# Mutating a minibinder against a bacterial DUF2442 protein

The surface covered by the binder comprised an exposed strand of the target, a neighbouring hydrophobic patch, and a rim of acidic and aromatic side chains. The target was a bacterial DUF2442 domain-containing protein, and the binder had 63 residues. All structures and effects described here were computed, and none was measured.

Target sequence: MLLSISKIDNLGAGKYLLTFNNGKSGTVDCTVLGNEEPAGVFNVLKQADFASKASLEHGTLTWPGELDVAPEYLYFLAFKAESDLQETFMAWGYRK

Starting binder: RNEDGARVDVFISLDNGKAVYRVVIESDEGEQVFYVDREEFEEYREEVIEELVERFREFLRSQ

Predicted starting complex, target first:
Amino acid sequence: MLLSISKIDNLGAGKYLLTFNNGKSGTVDCTVLGNEEPAGVFNVLKQADFASKASLEHGTLTWPGELDVAPEYLYFLAFKAESDLQETFMAWGYRK
Amino acid sequence: RNEDGARVDVFISLDNGKAVYRVVIESDEGEQVFYVDREEFEEYREEVIEELVERFREFLRSQ
């Protein structure tokens, strides 16, 4: 099954409740993503007002400027503490 | 933009600390998503898009 986001709820301040096509829902703080590439194009996500401007396009969160995030990565961020998903995250390369 | 009845949209996609190009090609008959290395796409943008549109058409013919 190709993972995608089926619904988003904007919680404000760059936070979203994401519902995935497998039925799971979880919260992600998108402002944290702005720190992954300090000099990169995603740096603007540090600004909560910009991070709050996402829409659901082509199965994932998308911001002005044609910026989006891989759905699998959002799934990892939302559910990274769940013990039964750790093998999946290892297979996706997000865990060692 | 439209390419012979297919729409091509290009996004910069964040995946675990890396930025890659995500190319979405769609028509009334279907949709495909492709991920392309940053260096390849920036050097050969037009050639890559043409190849991906052809792969999309091939996908539609195989359905």
């Amino acid at each position: 099954m190709l993972l995608s986001i089926s619904k988003i709820d904007n919680l404000g301040a760059g936070k979203y409740l994401l519902t995935f096509n497998n039925g799971k829902s979880g919260t992600v703080d998108c402002t944290v993503l702005g720190n992954e590439e300090p000099a990169g194009v995603f740096n603007v996500l540090k600004q909560a007002d910009f991070a709050s401007k996402a829409s659901l396009e082509h199965g994932t969160l998308t911001w002005p400027g044609e910026l989006d995030v891989a759905p699998e990565y959002l799934y990892f961020l939302a559910f990274k503490a769940e013990s039964d998903l750790q093998e999946t995250f290892m297979a996706w390369g997000y865990r060692k | 933009r439209n390419e012979d009845g297919a729409r091509v949209d290009v996004f910069i996609s964040l995946d675990n600390g890396k930025a890659v190009y995500r190319v979405v090609i769609e028509s009334d008959e279907g949709e495909q998503v492709f991920y392309v290395d940053r260096e390849e796409f920036e050097e050969y943008r037009e050639e890559v898009i043409e190849e991906l549109v052809e792969r999309f058409r091939e996908f539609l013919r195989s359905q």

The binder's first strand paired with the target's, with Ile12 and Leu14 making backbone hydrogen bonds to target Glu66, Asp68 and Ala70. Each candidate was built on, and compared with, the best design so far, called the reference.

## K18R

Binder Lys18, on the second strand, only grazed target Glu37. By the model's reckoning, the K18R variant was about as good a binder as the reference. Arginine kept the positive charge and the same marginal contact.

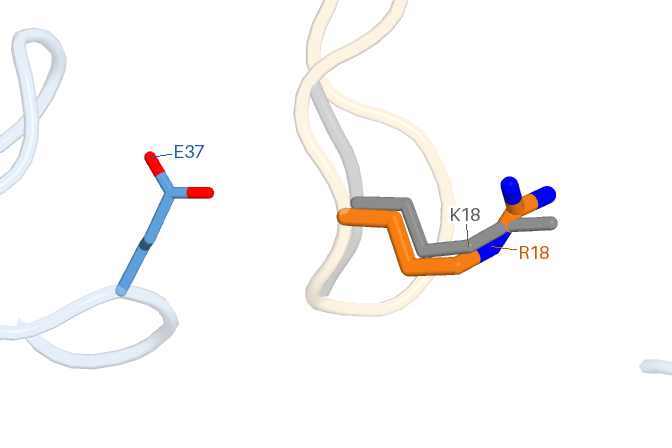
K18R beside target Glu37, with the old side chain gray, the new one orange and target residues blue. In every panel, a dashed line is a polar contact in that particular model; the text counts only contacts that most of the models share.

## E31A

Binder Glu31, on the third strand, brushed target His58. E31A was likely neutral for binding. Alanine made no steady contact, suggesting that the glutamate had contributed little.

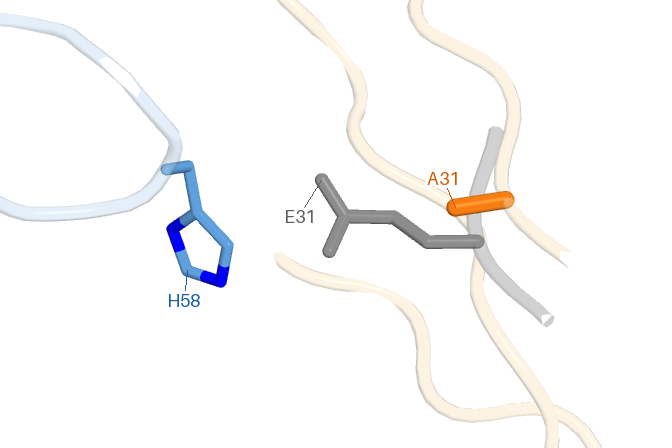
E31A near target His58.

## R22L

From the binder's second strand, Arg22 formed a salt bridge with target Asp68 and a hydrogen bond to the backbone of target His58. The complex bearing R22L was likely looser than with the reference. Leucine, uncharged and without a side-chain donor, hardly reached Asp68. Contacts shifted elsewhere, including a new salt bridge from binder Arg38 to target Glu37, but apparently did not compensate for the lost polar interactions.

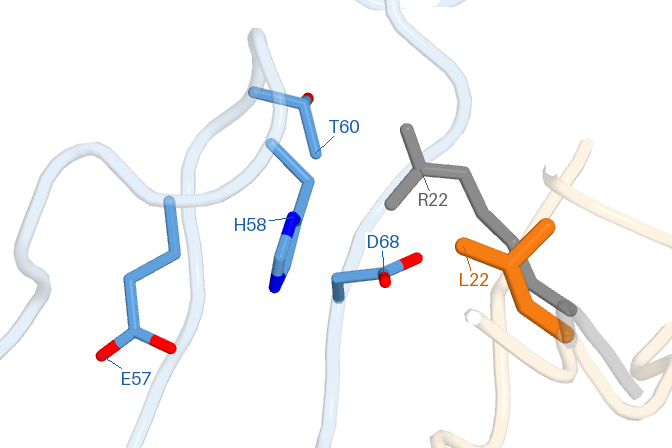
R22L with target Glu57, His58, Thr60 and Asp68.

## L14W and D15I

Binder Leu14 rested against target Leu33 and Phe42, while its neighbour Asp15 lay against target Ala70 and Tyr94, hydrogen bonding to the latter. The model rated the double mutant a far weaker binder than the reference. It could not be placed reliably on the target. Tryptophan may have crowded the patch, and isoleucine could not supply the hydrogen bond, but their effects were inseparable.

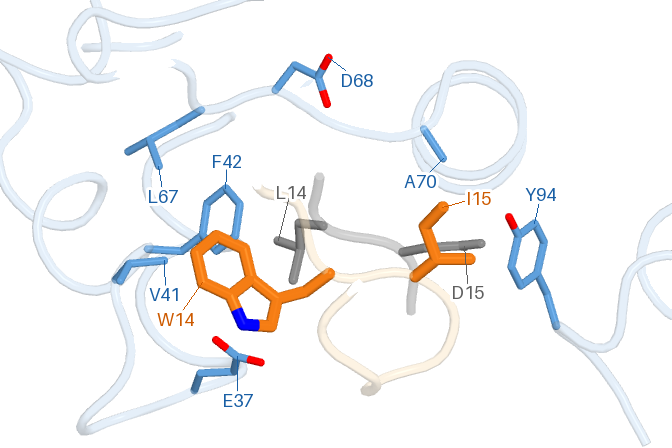
L14W and D15I laid onto the earlier design's pose, near target Phe42, Asp68, Ala70 and Tyr94.

## D15N

This mutation replaced binder Asp15, the partner of target Ala70 and Tyr94, with its amide counterpart. D15N was predicted to be neutral for binding. Asparagine preserved both the packing and the hydrogen bond, suggesting that size and polarity mattered more than charge.

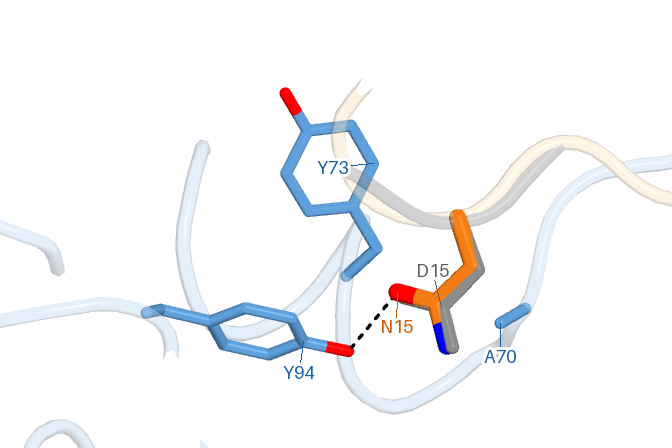
D15N with target Ala70, Tyr73 and Tyr94.

## D15Y

Here tyrosine replaced binder Asp15 beside target Ala70 and Tyr94. The resulting complex was likely much looser than with the reference. No dependable pose emerged; the ring was probably too large for a site that accommodated aspartate and asparagine.

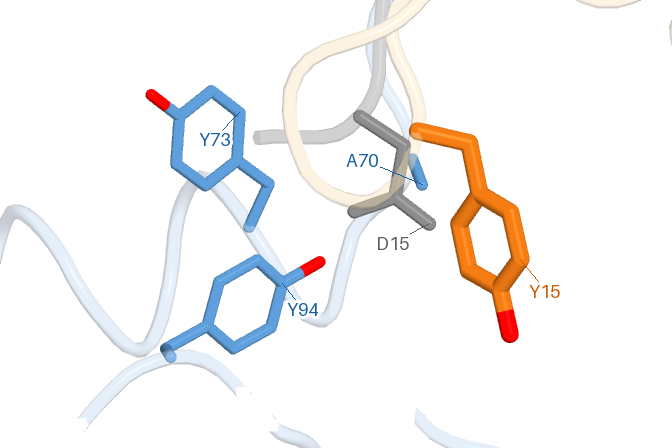
D15Y with target Ala70, Tyr73 and Tyr94.

## D9P

Binder Asp9, early in the first strand, lightly touched target His58. By the model's reckoning, the D9P variant matched the reference. Proline remained peripheral, and new contacts from binder Leu14 to target Glu36 and binder Glu26 to target His58 brought no evident benefit. Proline often disrupts strands, but this position lay outside the segment paired with the target.

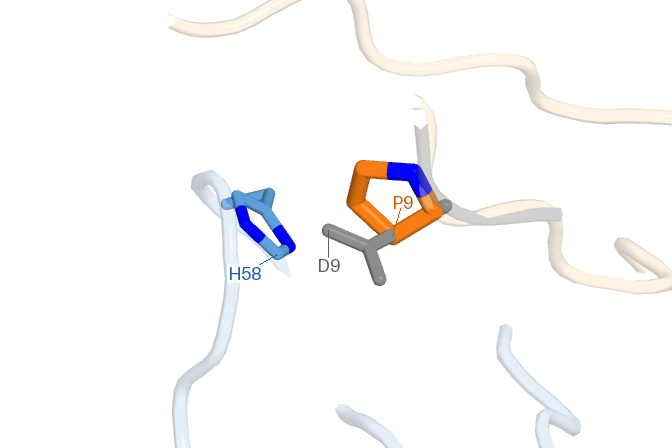
D9P beside target His58.

## E26D

Binder Glu26, on the second strand, also skimmed target His58. Shortening it to aspartate was likely neutral for binding. The charge and the faint contact both survived, so little changed at the interface.

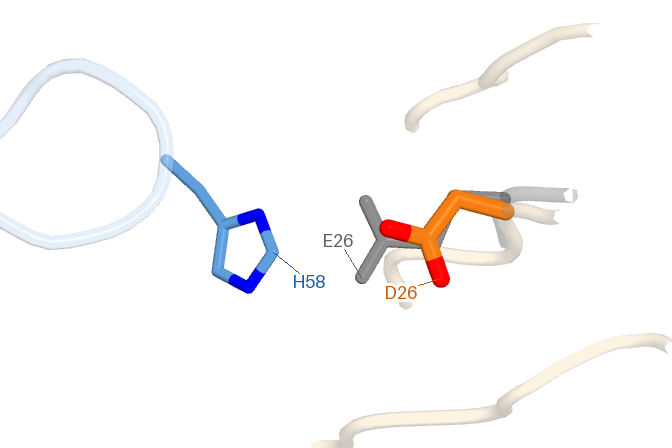
E26D near target His58.

## V10I

Binder Val10, on the first strand, scarcely met target Glu66. The complex bearing V10I was likely no tighter or looser than with the reference. Isoleucine was equally marginal, its extra carbon apparently finding nothing on the target to cover.

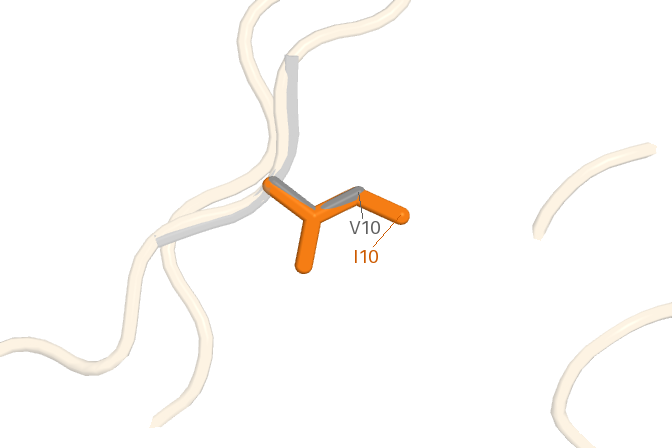
V10I, with no target residue close enough to be drawn.

## L14G

This candidate removed the side chain of binder Leu14, which contacted target Leu33 and Phe42. The model judged it a weaker binder than the reference. Glycine retained the backbone hydrogen bonds to target Asp68 and Ala70 but left the hydrophobic patch uncovered, the probable cause. Binder Ala19 also lost its backbone hydrogen bond to target Glu37, while binder Arg22 and Glu31 gained contacts with target His58.

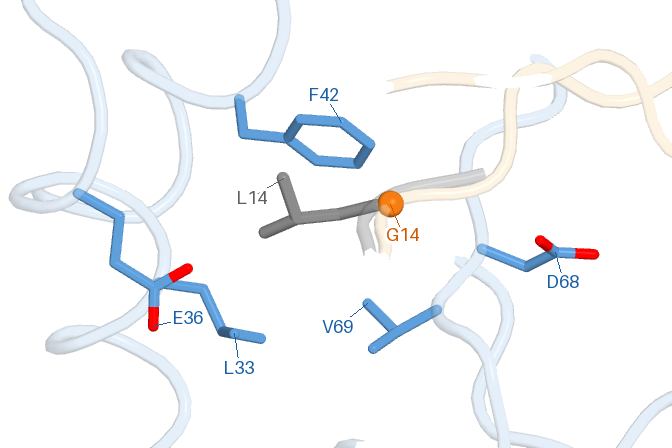
L14G with target Leu33, Glu36, Phe42, Asp68 and Val69.

## L14F and D15Q

Phenylalanine replaced binder Leu14 against target Leu33 and Phe42, and glutamine replaced binder Asp15 beside target Ala70 and Tyr94. Together they were likely very detrimental to binding. The model found no convincing pose. Both side chains had grown, and this candidate alone could not show which was responsible.

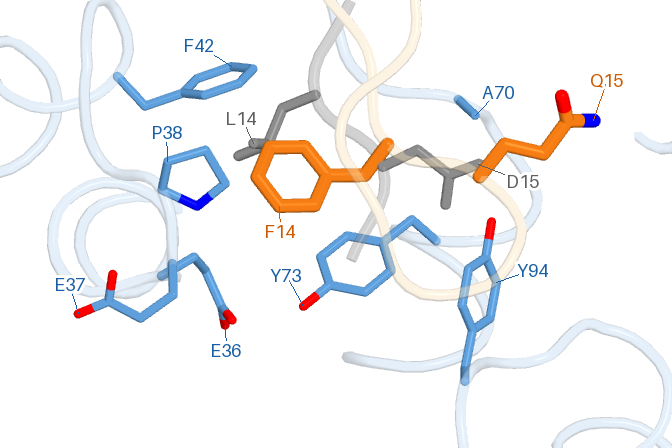
L14F and D15Q near target Glu36, Phe42, Ala70, Tyr73 and Tyr94.

## S13T

Binder Ser13, within the paired strand, hydrogen bonded to target Asp68. The complex bearing S13T was likely tighter than with the reference. Threonine kept that bond and added packing against target Asp68, Val69 and Ala70. Its methyl group probably filled spare room, and its branched shape generally suits strands. This candidate became the reference.

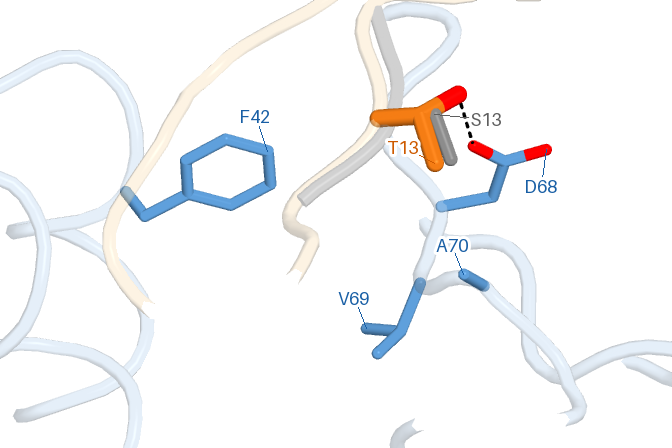
S13T with target Phe42, Asp68, Val69 and Ala70.

## K18R and E54R

Binder Lys18 grazed target Glu37, while Glu54, on the binder's helix, had no steady target contact. By the model's reckoning, changing both to arginine left binding about the same. Neither gained a partner, so added positive charge apparently did little at these positions, despite the acidic target surface.

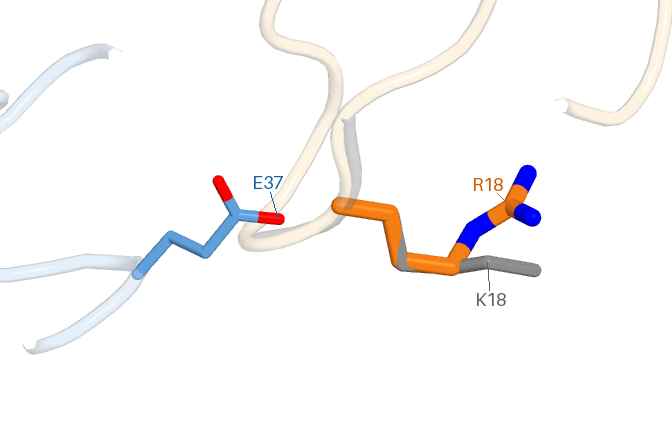
K18R beside target Glu37.

## D9H and F11Y

Binder Asp9 brushed target His58, and binder Phe11 lay across target His58, Thr62, Glu66 and Asp68. The pair of mutations was likely beneficial for binding. Tyrosine kept the ring's contacts and added a hydrogen bond to target Glu57. His9 stayed marginal, and binder Glu31 gained a hydrogen bond to target His58. The tyrosine hydroxyl offered a plausible explanation, but neither mutation was tested alone. Both were carried into the new reference.

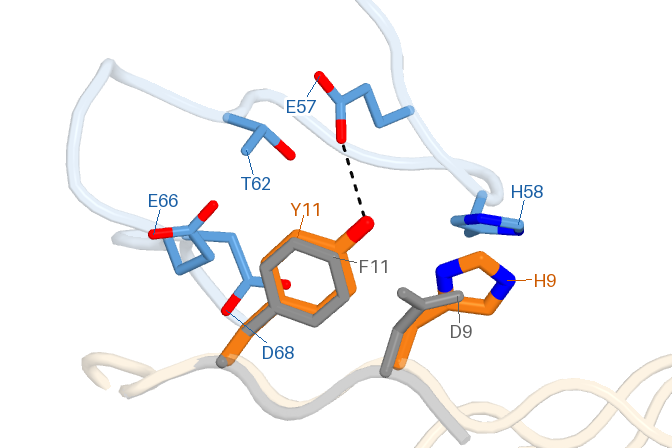
D9H and F11Y with target Glu57, His58, Thr62, Glu66 and Asp68.

## D15M

Binder Asp15, still touching target Ala70 and hydrogen bonded to target Tyr94, was changed to methionine. The complex was likely far looser than with the reference. Methionine retained only the Ala70 contact. Binder Asn16 left target Tyr73 and gained a backbone hydrogen bond to Tyr94, while binder Leu14 reached Tyr73. This rearrangement supported the inference that position 15 needed a short polar side chain.

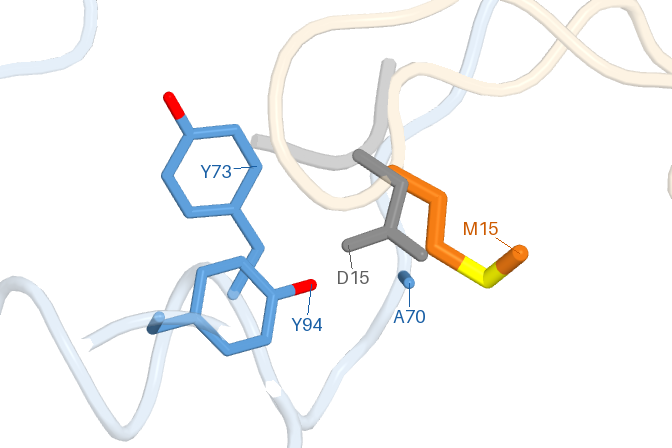
D15M with target Ala70, Tyr73 and Tyr94.

## L14F

Binder Leu14, over target Leu33 and Phe42, was changed to phenylalanine alone. The model rated this variant as good a binder as the reference. The ring kept those contacts and reached target Glu36, Val69 and Tyr73. Binder Asn16 gained a hydrogen bond to the backbone of target Gly93, but binder Gly17 lost its bond to Glu36, so gains and losses may have cancelled. This tolerance pointed to D15Q as the problem in the earlier pairing, although the reference had since changed.

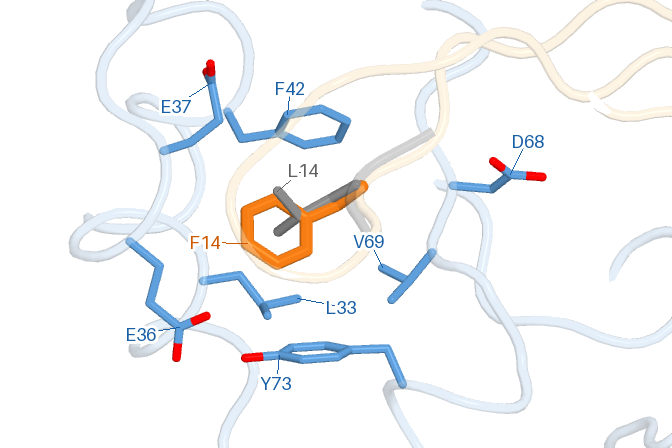
L14F with target Leu33, Glu36, Phe42, Val69 and Tyr73.

## T13D and L14M

Binder Thr13 hydrogen bonded to target Asp68 and nestled against Val69 and Ala70, while binder Leu14 covered target Leu33 and Phe42. These mutations were likely highly detrimental to binding. No reliable pose was obtained. Placing aspartate beside target Asp68 plausibly caused repulsion, though a contribution from methionine could not be excluded.

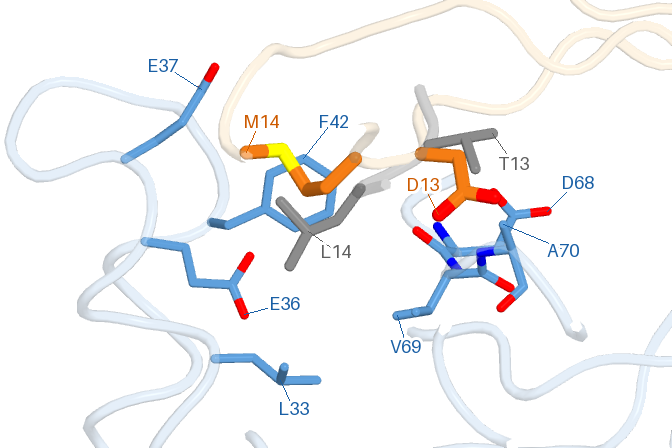
T13D and L14M laid onto the earlier design's pose, near target Leu33, Phe42, Asp68, Val69 and Ala70.

## N16L and G17E

In the loop after the binder's first strand, Asn16 leaned on target Tyr73 and Tyr94, and the Gly17 backbone hydrogen bonded to target Glu36. The doubly mutated complex was likely much looser than with the reference. Its arrangement was uncertain. Asparagine and glycine often enable tight turns, and glutamate could have repelled Glu36, so either mutation might have been responsible.

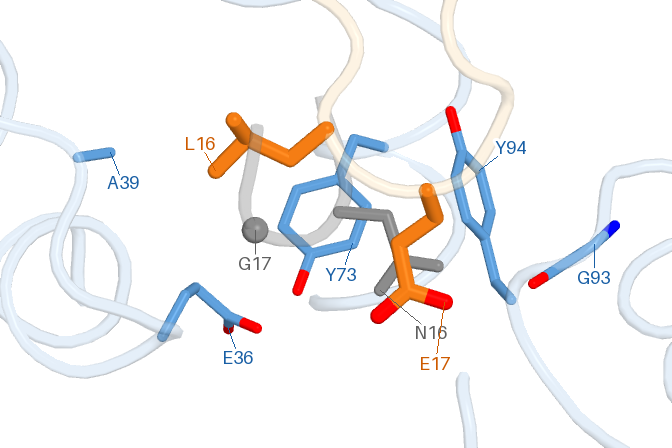
N16L and G17E near target Glu36, Tyr73, Gly93 and Tyr94.

## A19V

In the reference, Ala19 on the binder's second strand made only glancing contact with target Glu37 and Phe42. By the model's reckoning, the A19V variant was a stronger binder. Valine settled against Phe42, probably extending the hydrophobic cover provided by binder Ile12 and Leu14. The mutation was kept.

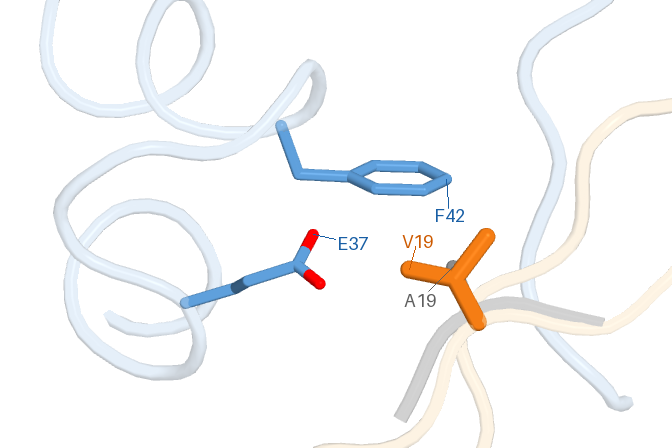
A19V with target Glu37 and Phe42.

## The resulting design

The best design combined D9H, F11Y, S13T and A19V. It was predicted to bind far better than the starting design, with a confidently modelled interface.

Final binder: RNEDGARVHVYITLDNGKVVYRVVIESDEGEQVFYVDREEFEEYREEVIEELVERFREFLRSQ

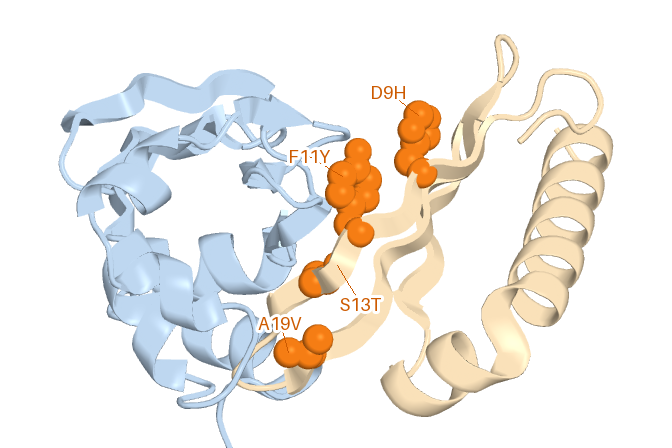
The final complex, with the target pale blue, the binder pale orange and side chains that differ from the start as orange spheres.

## What the target wanted

The predictions favored a binder strand paired with target Glu66 through Ala70, with hydrophobic side chains at binder positions 12, 14 and 19 around target Phe42. Leucine or phenylalanine served at 14, and valine outperformed alanine at 19. Target Asp68 was well served by binder Thr13 and Arg22. Tyrosine at binder position 11 reached target Glu57, although its benefit was seen only alongside His9. Position 15 favored aspartate or asparagine facing target Tyr94.

The predictions argued against removing the side chain at 14, replacing Arg22 with leucine, or enlarging residue 15. Paired mutations also suggested caution about an acid at 13 and about altering the Asn16–Gly17 loop. The changes tried at peripheral binder positions 10, 18, 26, 31 and 54 made little predicted difference; the clearest gains came from small additions where the binder already lay close to the target.